Q: The target is a DUF4259 domain-containing protein from Bacillota.

Target sequence: MMGAWGTAISSNDEYADVYEEIMDEFNKGIPIETVINEIIKKYQNEFEDDEDSLNNLYFAAAFAAWECGMQEVKHYNKVKEIIESGSDIKCWRELGASNQDIKKREKALLSFLTKLSTPKEKPKKPKPIKFKPALFEKGDVLAILLDDGSYSGAVVLENLKDTGEYGENFIVKAFMNNNEKPTILEILNSNVYDYAWYMGFHYKKYIKRIEQIGNIKIEFEYDSSGPGTTHSGWVSFVSSNNENSYQIEENKDIKNVNSFLSMTPSELAKRQKESLKRILRYP

Starting binder: MRRIVVPTLDELKEAVGGDEEILQIARHFRYRLKRYPSLEEHAARFRNERGESVLVTVRADGTIIVDIS

Predicted structure:
């Protein structure tokens, strides 16, 4: 019921969260047996008074063990007990599931147990995630060769390195369509096209279109964890600027890029939050 | 305009046919929501290689919404 969105074993929040945490630790190279033991220990007491959450913990752990090739699927007997005793179905009924959903769940549970009883043909191997730094440093001024052959510019306002698996740059992009590479002053005096956070991945096709032409001092520090934070991608970064786009309409009140640089992080956060609300209300 | 609403990254992968830009953005946002519980929503808006406008939103509850137009 709460946190469930379908009748499949994996269609609920507790299963999804536990499974993701197991796979994150496994992908760091920690042996699957160790990961499973630690995760069960971590959540066992937390879920102790919630039979549904406990069942989902064991379902996620058993599936992850199976996928990663444990010789004896950890907690298989516990999963079998949960399914055969009707514990999961009892929880679903108590949470208000329809008779139709109960039938679908029963079929899913039996299929799941059958799967766990046969060895995984090609077990997953750990896939460690390498940190990918952001491309630019704070204050970098960029010339951009747009996909229409004209030039735009941008200013990098921030470089964050430890917010996740990717480094992040906060970048304001100018509304320009110059025939030649712009100067820093031309960029600063241009209207704002858009501003967003960019991650250090999927950039290789586009990096040759971007040239650092200088570096300027940036007075503020920016945080990508604030409300209304938006990200964009490198295809968009090098795309031709459209004067009829919603980005231009949203930023018409900002005099120019230089004025944007003077906007405090608090003022910007308020602006980003209001912009996101409008996007979600007027799609 | 096409709207995709899915609760997991696996379902997103099925729905967007392996669009790596959408998938990695959504994965990054889900990861950040775990690390920064004060976040309400994350959104990305960009143009894809087909020239379509894309909005990827991940809500605090983890729900992933993709609008393509």
């Amino acid at each position: 019921m709460m946190g469930a969105w379908g009748t499949a074993i994996s269609s609920n929040d507790e299963y999804a969260d536990v499974y993701e945490e197991i796979m994150d630790e496994f992908n760091k190279g920690i042996p699957i047996e160790t990961v499973i033991n630690e995760i069960i220990k971590k959540y066992q007491n937390e879920f102790e008074d919630d039979e549904d959450s406990l069942n989902n913990l064991y379902f996620a752990a058993a599936f992850a063990a199976w996928e990663c090739g444990m010789q004896e699927v950890k907690h298989y007997n516990k999963v079998k007990e949960i399914i055969e005793s009707g514990s999961d179905i009892k929880c679903w009924r108590e949470l208000g599931a329809s008779n139709q959903d109960i039938k679908k769940r029963e079929k899913a549970l039996l299929s799941f147990l059958t799967k766990l009883s046969t060895p995984k043909e090609k077990p997953k191997k750990p896939k460690p995630i390498k940190f990918k730094p952001a491309l630019f440093e704070k204050g970098d001024v960029l010339a951009i060769l747009l996909d229409d052959g004209s030039y735009s510019g941008a200013v990098v306002l921030e470089n964050l390195k430890d917010t996740g698996e990717y480094g992040e740059n906060f970048i304001v992009k100018a509304f320009m369509n110059n025939n030649e590479k712009p100067t820093i002053l031309e960029i600063l005096n241009s209207n704002v096209y858009d501003y967003a956070w960019y991650m250090g991945f999927h950039y290789k096709k586009y990096i040759k279109r971007i040239e650092q032409i200088g570096n300027i001092k940036i007075e503020f520090e920016y945080d990508s964890s604030g409300p209304g934070t938006t990200h964009s991608g490198w295809v968009s970064f090098v795309s031709s600027n459209n004067e009829n786009s919603y980005q231009i309409e949203e930023n018409k009140d900002i005099k120019n890029v230089n004025s944007f640089l003077s906007m405090t992080p608090s003022e910007l956060a308020k602006r980003q939050k209001e912009s996101l609300k409008r996007i979600l209300r007027y799609p | 305009m096409r709207r995709i609403v899915v609760p997991t990254l696996d379902e997103l992968k099925e729905a967007v046919g392996g669009d790596e830009e959408i998938l990695q953005i959504a994965r990054h946002f889900r990861y950040r929501l775990k690390r920064y519980p004060s976040l309400e929503e994350h959104a990305a808006r960009f143009r894809n290689e087909r020239g379509e406008s894309v909005l990827v939103t991940v809500r605090a509850d983890g729900t992933i919404i993709v609008d393509i137009s």

A: All structures and binding changes discussed here are predictions, not measurements.

Q: What is the net effect of the binder edits Arg32Glu, Leu39Arg and Glu49Phe?

A: A large predicted loss in binding, so the starting binder remains the reference. Arg32 and Glu49 originally form salt bridges with target Glu168 and Lys205, while Leu39 rests against target Ser225 and Gly226. The variant cannot be placed reliably, but Glu32 may repel target Glu168.

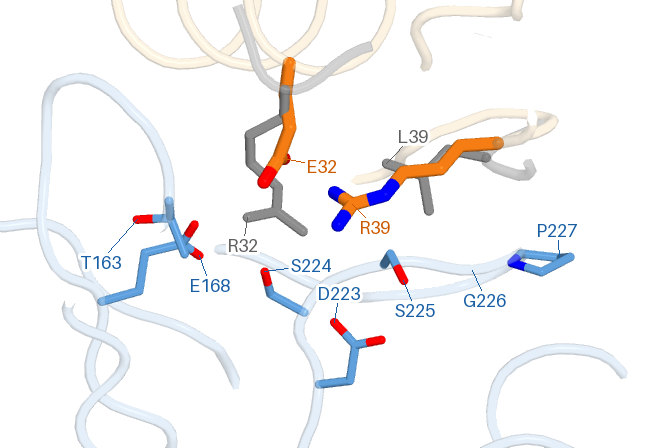
Arg32Glu and Leu39Arg near target Glu168 and Ser225, with old side chains gray, new ones orange and target residues blue. The close-ups each come from a single predicted structure, whose polar contacts are dashed; the discussion ignores those that don't recur across predictions.

Q: Is the Leu39Tyr, Phe46Ala variant likely to gain or lose affinity?

A: It is predicted to lose affinity, and its placement is uncertain. Tyrosine may fit poorly against the target loop at Ser225, while alanine removes a ring that grazes target Ser232. Either could be responsible.

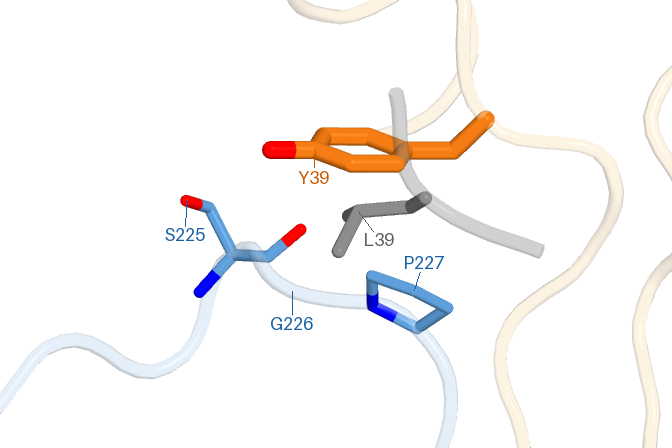
Leu39Tyr beside target Ser225, Gly226 and Pro227.

Q: Would His28Arg, Arg30Trp and Arg47Trp be a step backward?

A: Yes, predicted binding worsens sharply. In the reference, His28 lies against target Tyr166 and Met199, Arg30 pairs with target Glu20, and Arg47 hardly reaches the target. No dependable complex emerges, but tryptophan cannot replace Arg30's charge.

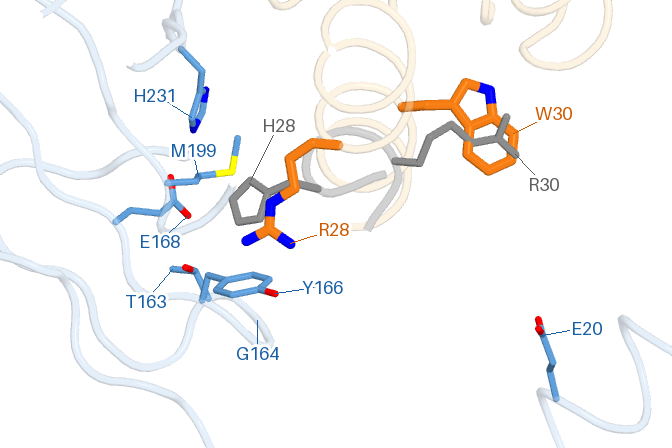
His28Arg and Arg30Trp with target Glu20, Tyr166 and Met199.

Q: What does Glu41Tyr do to binding overall?

A: It gives a predicted net gain and becomes the reference. Glutamate, on the binder's second strand, only skims the target, whereas tyrosine settles against target Gly228 and Leu276. A ring probably suits this nonpolar patch better than a charge.

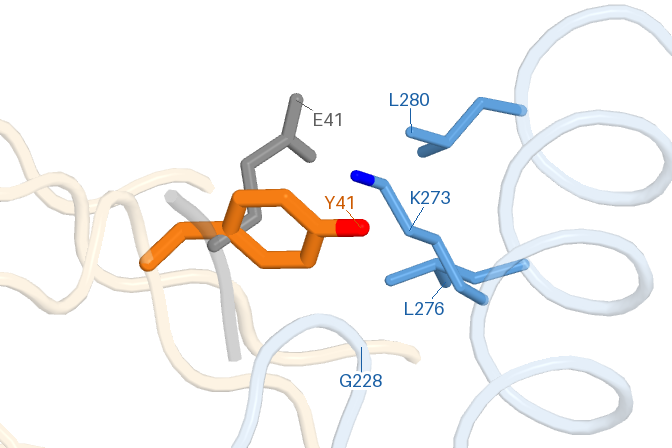
Glu41Tyr near target Gly228, Leu276 and Leu280.

Q: Should affinity rise or fall with Ile25Phe, Leu39Gln and Arg45His?

A: It is expected to rise greatly, and all three join the reference. On the binder's second helix, position 25 trades target Phe201 for Met199 and His231. In the following loop, Gln39 makes hydrogen bonds that leucine cannot, to target Tyr222 and the Ser224 backbone. His45 keeps the backbone pairing with target His231 but loses arginine's contacts with target Tyr246 and Ile279. This variant alone cannot divide the credit.

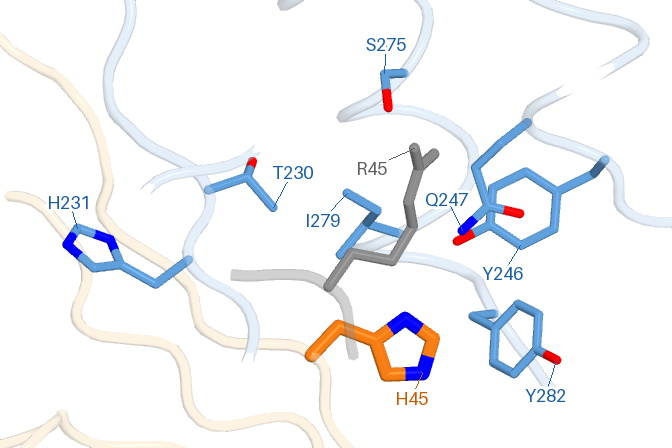
Arg45His with target His231, Tyr246 and Ile279.

Q: Would Phe29Leu set the binder back?

A: No, the prediction is more like standing still, and the reference keeps Phe29. Both side chains reach from the helix to target His231, suggesting that this contact needs no aromatic ring.

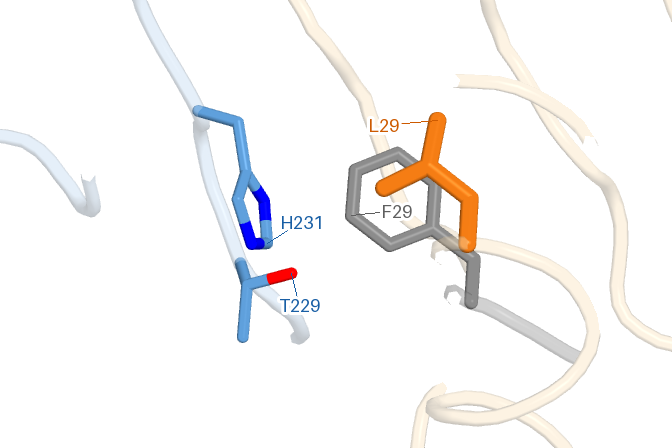
Phe29Leu beside target Thr229 and His231.

Q: What is the net effect of Pro7Ile?

A: A large loss in computed binding. Pro7, in a binder loop, rests on target Trp5. Isoleucine finds no lasting contact, the binder shifts, and Glu49 loses its salt bridge to target Lys205. Proline's rigidity may help hold the loop in shape.

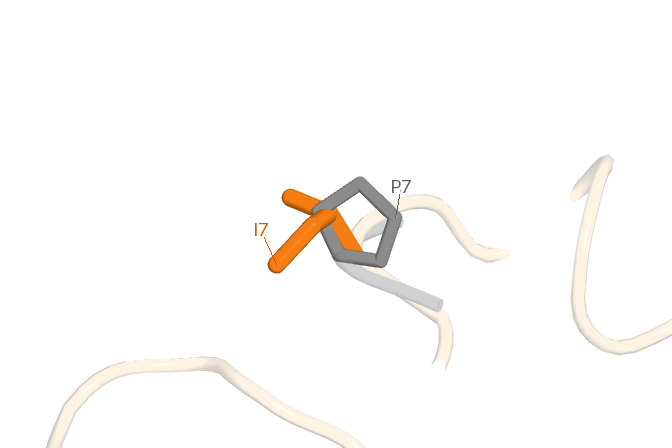
Pro7Ile, with the old binder superimposed on the new pose.

Q: Is Tyr36Met likely to strengthen or weaken binding?

A: It is predicted to weaken it. This loop tyrosine lies against target Ser224, which methionine only brushes. A flat ring may cover that surface better than a flexible chain.

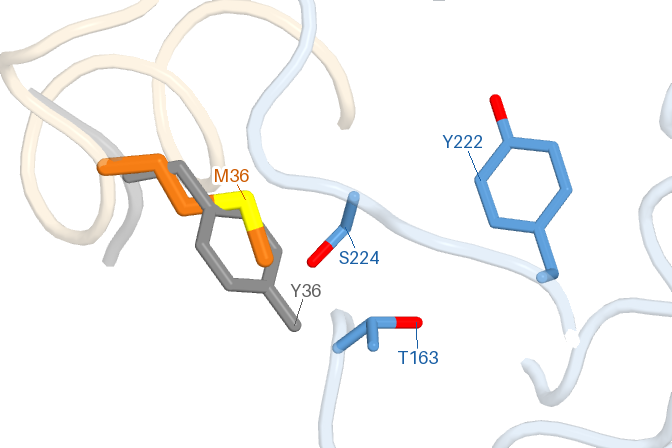
Tyr36Met near target Thr163, Tyr222 and Ser224.

Q: Would Gln39Leu with Glu49Phe be a step backward?

A: Yes, modelled binding is far worse. Leucine still meets the target loop but gives up the hydrogen bonds to its Tyr222 and Ser224. Phe49 loses the salt bridge to target Lys205 and finds no stable replacement. Both polar losses may contribute.

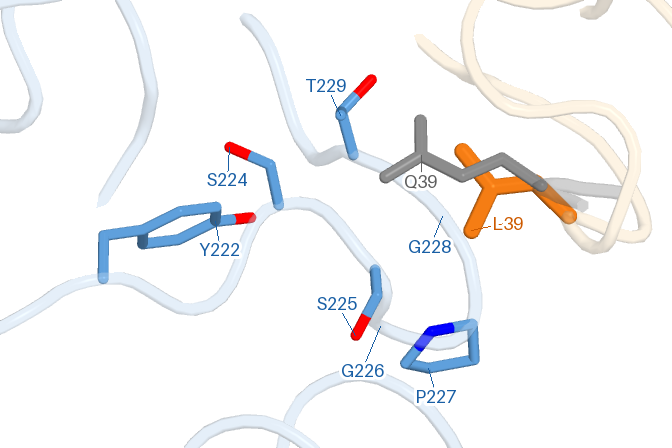
Gln39Leu with target Tyr222, Ser224 and Pro227.

Q: Where do Tyr31Pro, Gln39Leu and His42Val leave binding on balance?

A: At a large predicted loss, with no trustworthy placement. The edits remove Tyr31's ring from around target Thr163 and Gly164, Gln39's hydrogen-bonding amide, and the histidine that bonds to target Thr229. Proline may also distort the binder's helix.

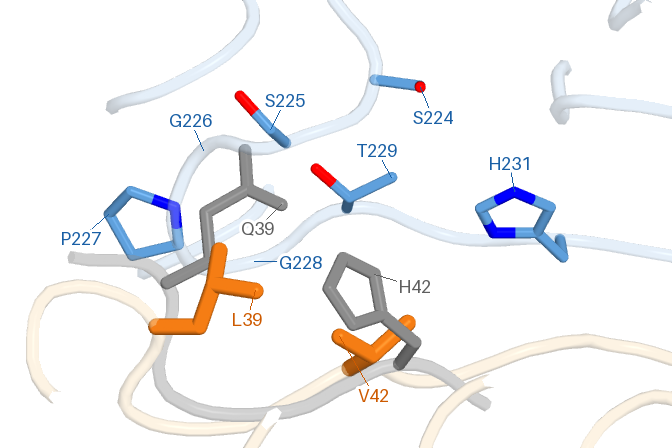
Gln39Leu and His42Val near target Ser224, Pro227 and Thr229.

Q: Is the Pro7Val, Phe29Tyr variant likely to gain or lose affinity?

A: It is expected to lose a great deal. Tyr29 adds hydrogen bonds to target Glu168 and His231, but Val7 loses target Trp5, the binder moves, and Phe25 leaves target Met199. The resemblance to Pro7Ile casts suspicion on losing proline, though neither edit is isolated.

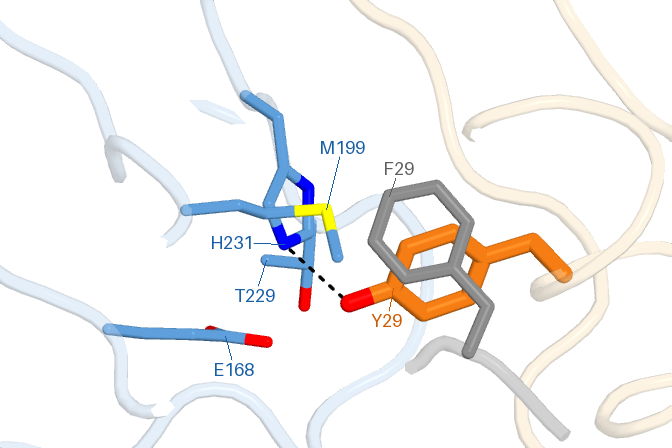
Phe29Tyr with target Glu168, Met199 and His231.

Q: Would Phe46Leu and Thr57Leu be a setback?

A: No, a predicted step forward, and this becomes the reference. Both strand positions actually loosen their contacts, 46 with target Ser232 and 57 with target Leu280, so local packing does not explain it. Elsewhere, binder Tyr41 gains a backbone hydrogen bond with target Pro227 and binder His42 meets target Gly228, perhaps reflecting a better-seated strand.

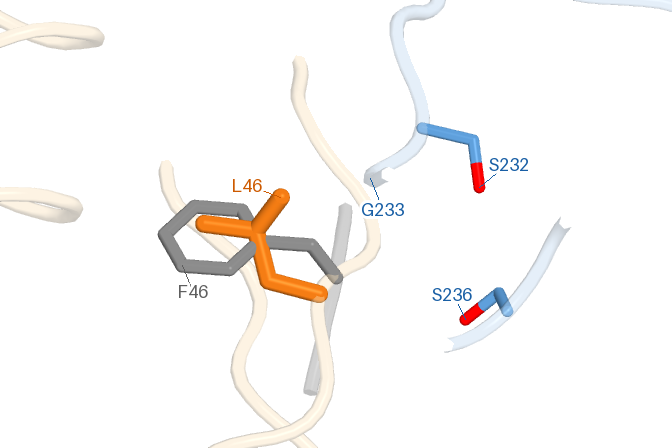
Phe46Leu beside target Ser232, Gly233 and Ser236.

Q: What net change comes from Glu21Trp and Arg32Gly?

A: A large predicted loss in binding, without a reliable complex. In the reference, Glu21 touches target His202, while Arg32 pairs with target Glu168 and hydrogen-bonds to target Tyr222. Glycine can do neither and may loosen the helix, though tryptophan could share the blame.

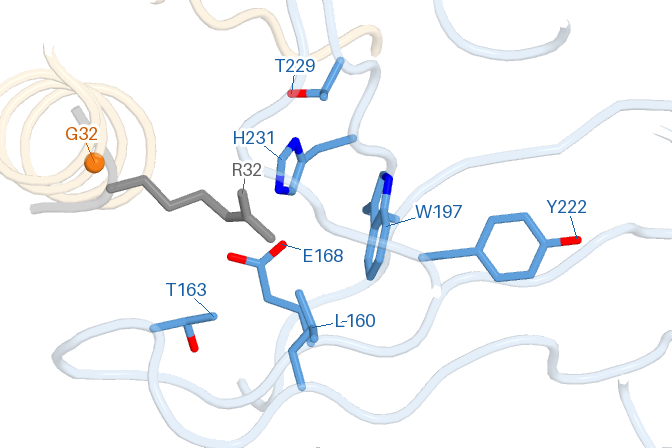
Arg32Gly near target Glu168, Trp197 and Tyr222.

Q: Should Gln39Leu alone raise or lower affinity?

A: It is predicted to lower it greatly. Leucine lies along target Ser225, Gly226 and Pro227, but the hydrogen bonds to target Tyr222 and Ser224 vanish, and binder Arg32 also loses its bond to that tyrosine. This isolates glutamine's value and suggests that packing cannot replace its polar contacts.

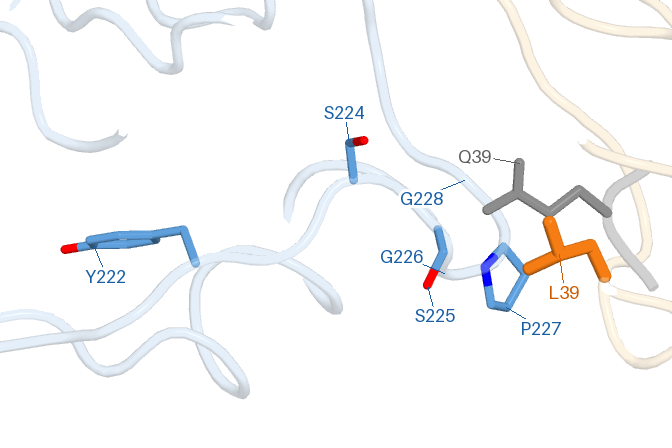
Gln39Leu beside target Tyr222, Ser224 and Gly226.

Q: Would Gln24His, His28Phe and Arg32Pro be a step backward?

A: Yes, computed binding worsens. His24 touches more of the target, adding its Tyr166 and Met199, but Phe28 and Pro32 both lose target Glu168. The binder shifts and Arg30 parts from target Glu20. Lost polar contacts and a proline-strained helix are both plausible causes.

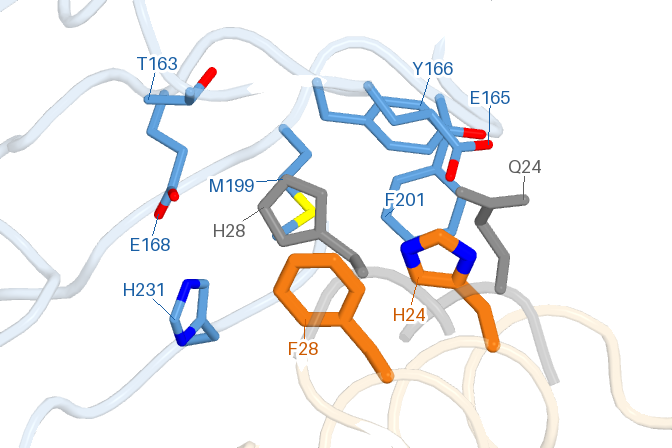
His28Phe and Gln24His with target Tyr166, Glu168, Met199 and Phe201.

Q: Which design ranks highest overall?

A: The reference carrying Ile25Phe, Leu39Gln, Glu41Tyr, Arg45His, Phe46Leu and Thr57Leu. It has a confidently modelled interface and is predicted to bind far better than the start.

Its sequence: MRRIVVPTLDELKEAVGGDEEILQFARHFRYRLKRYPSQEYHAAHLRNERGESVLVLVRADGTIIVDIS

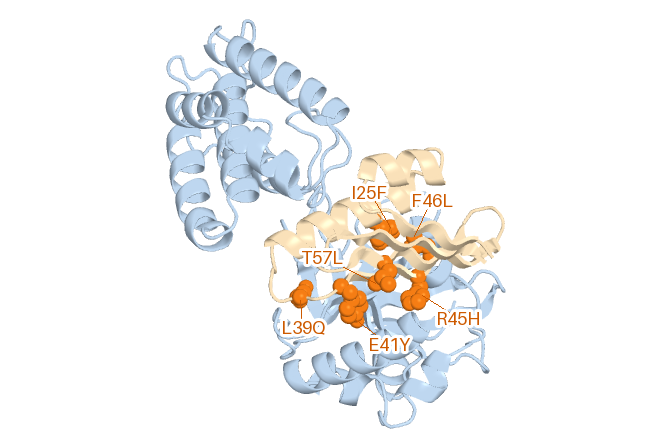
The whole final complex, with the target pale blue, the binder pale orange and side chains that differ from the start as orange spheres.

Q: What does this target want from a binder?

A: The predictions favor a strand, binder residues 41 to 45, pairing its backbone with the target from Pro227 to His231. The clearest side-chain preferences are Tyr41 against target Gly228 and Leu276, and Gln39 hydrogen-bonding to target Tyr222 and Ser224. Tyrosine is preferred to methionine at 36, and Pro7 appears worth keeping, although it is absent from the final interface.

On the binder's helix, they favor hydrophobic residues facing target Met199 and His231: Phe25, with phenylalanine or leucine at 29. His28 and Arg32 complement target Glu168, while Arg30 and Lys34 offer positive charge to target Glu20. Apart from position 29, this helix advice rests on contacts and combined edits.

The predictions disfavor leucine at 39. Less conclusively, they argue against removing the charges at 30, 32 or 49, or putting proline or glycine in the helix.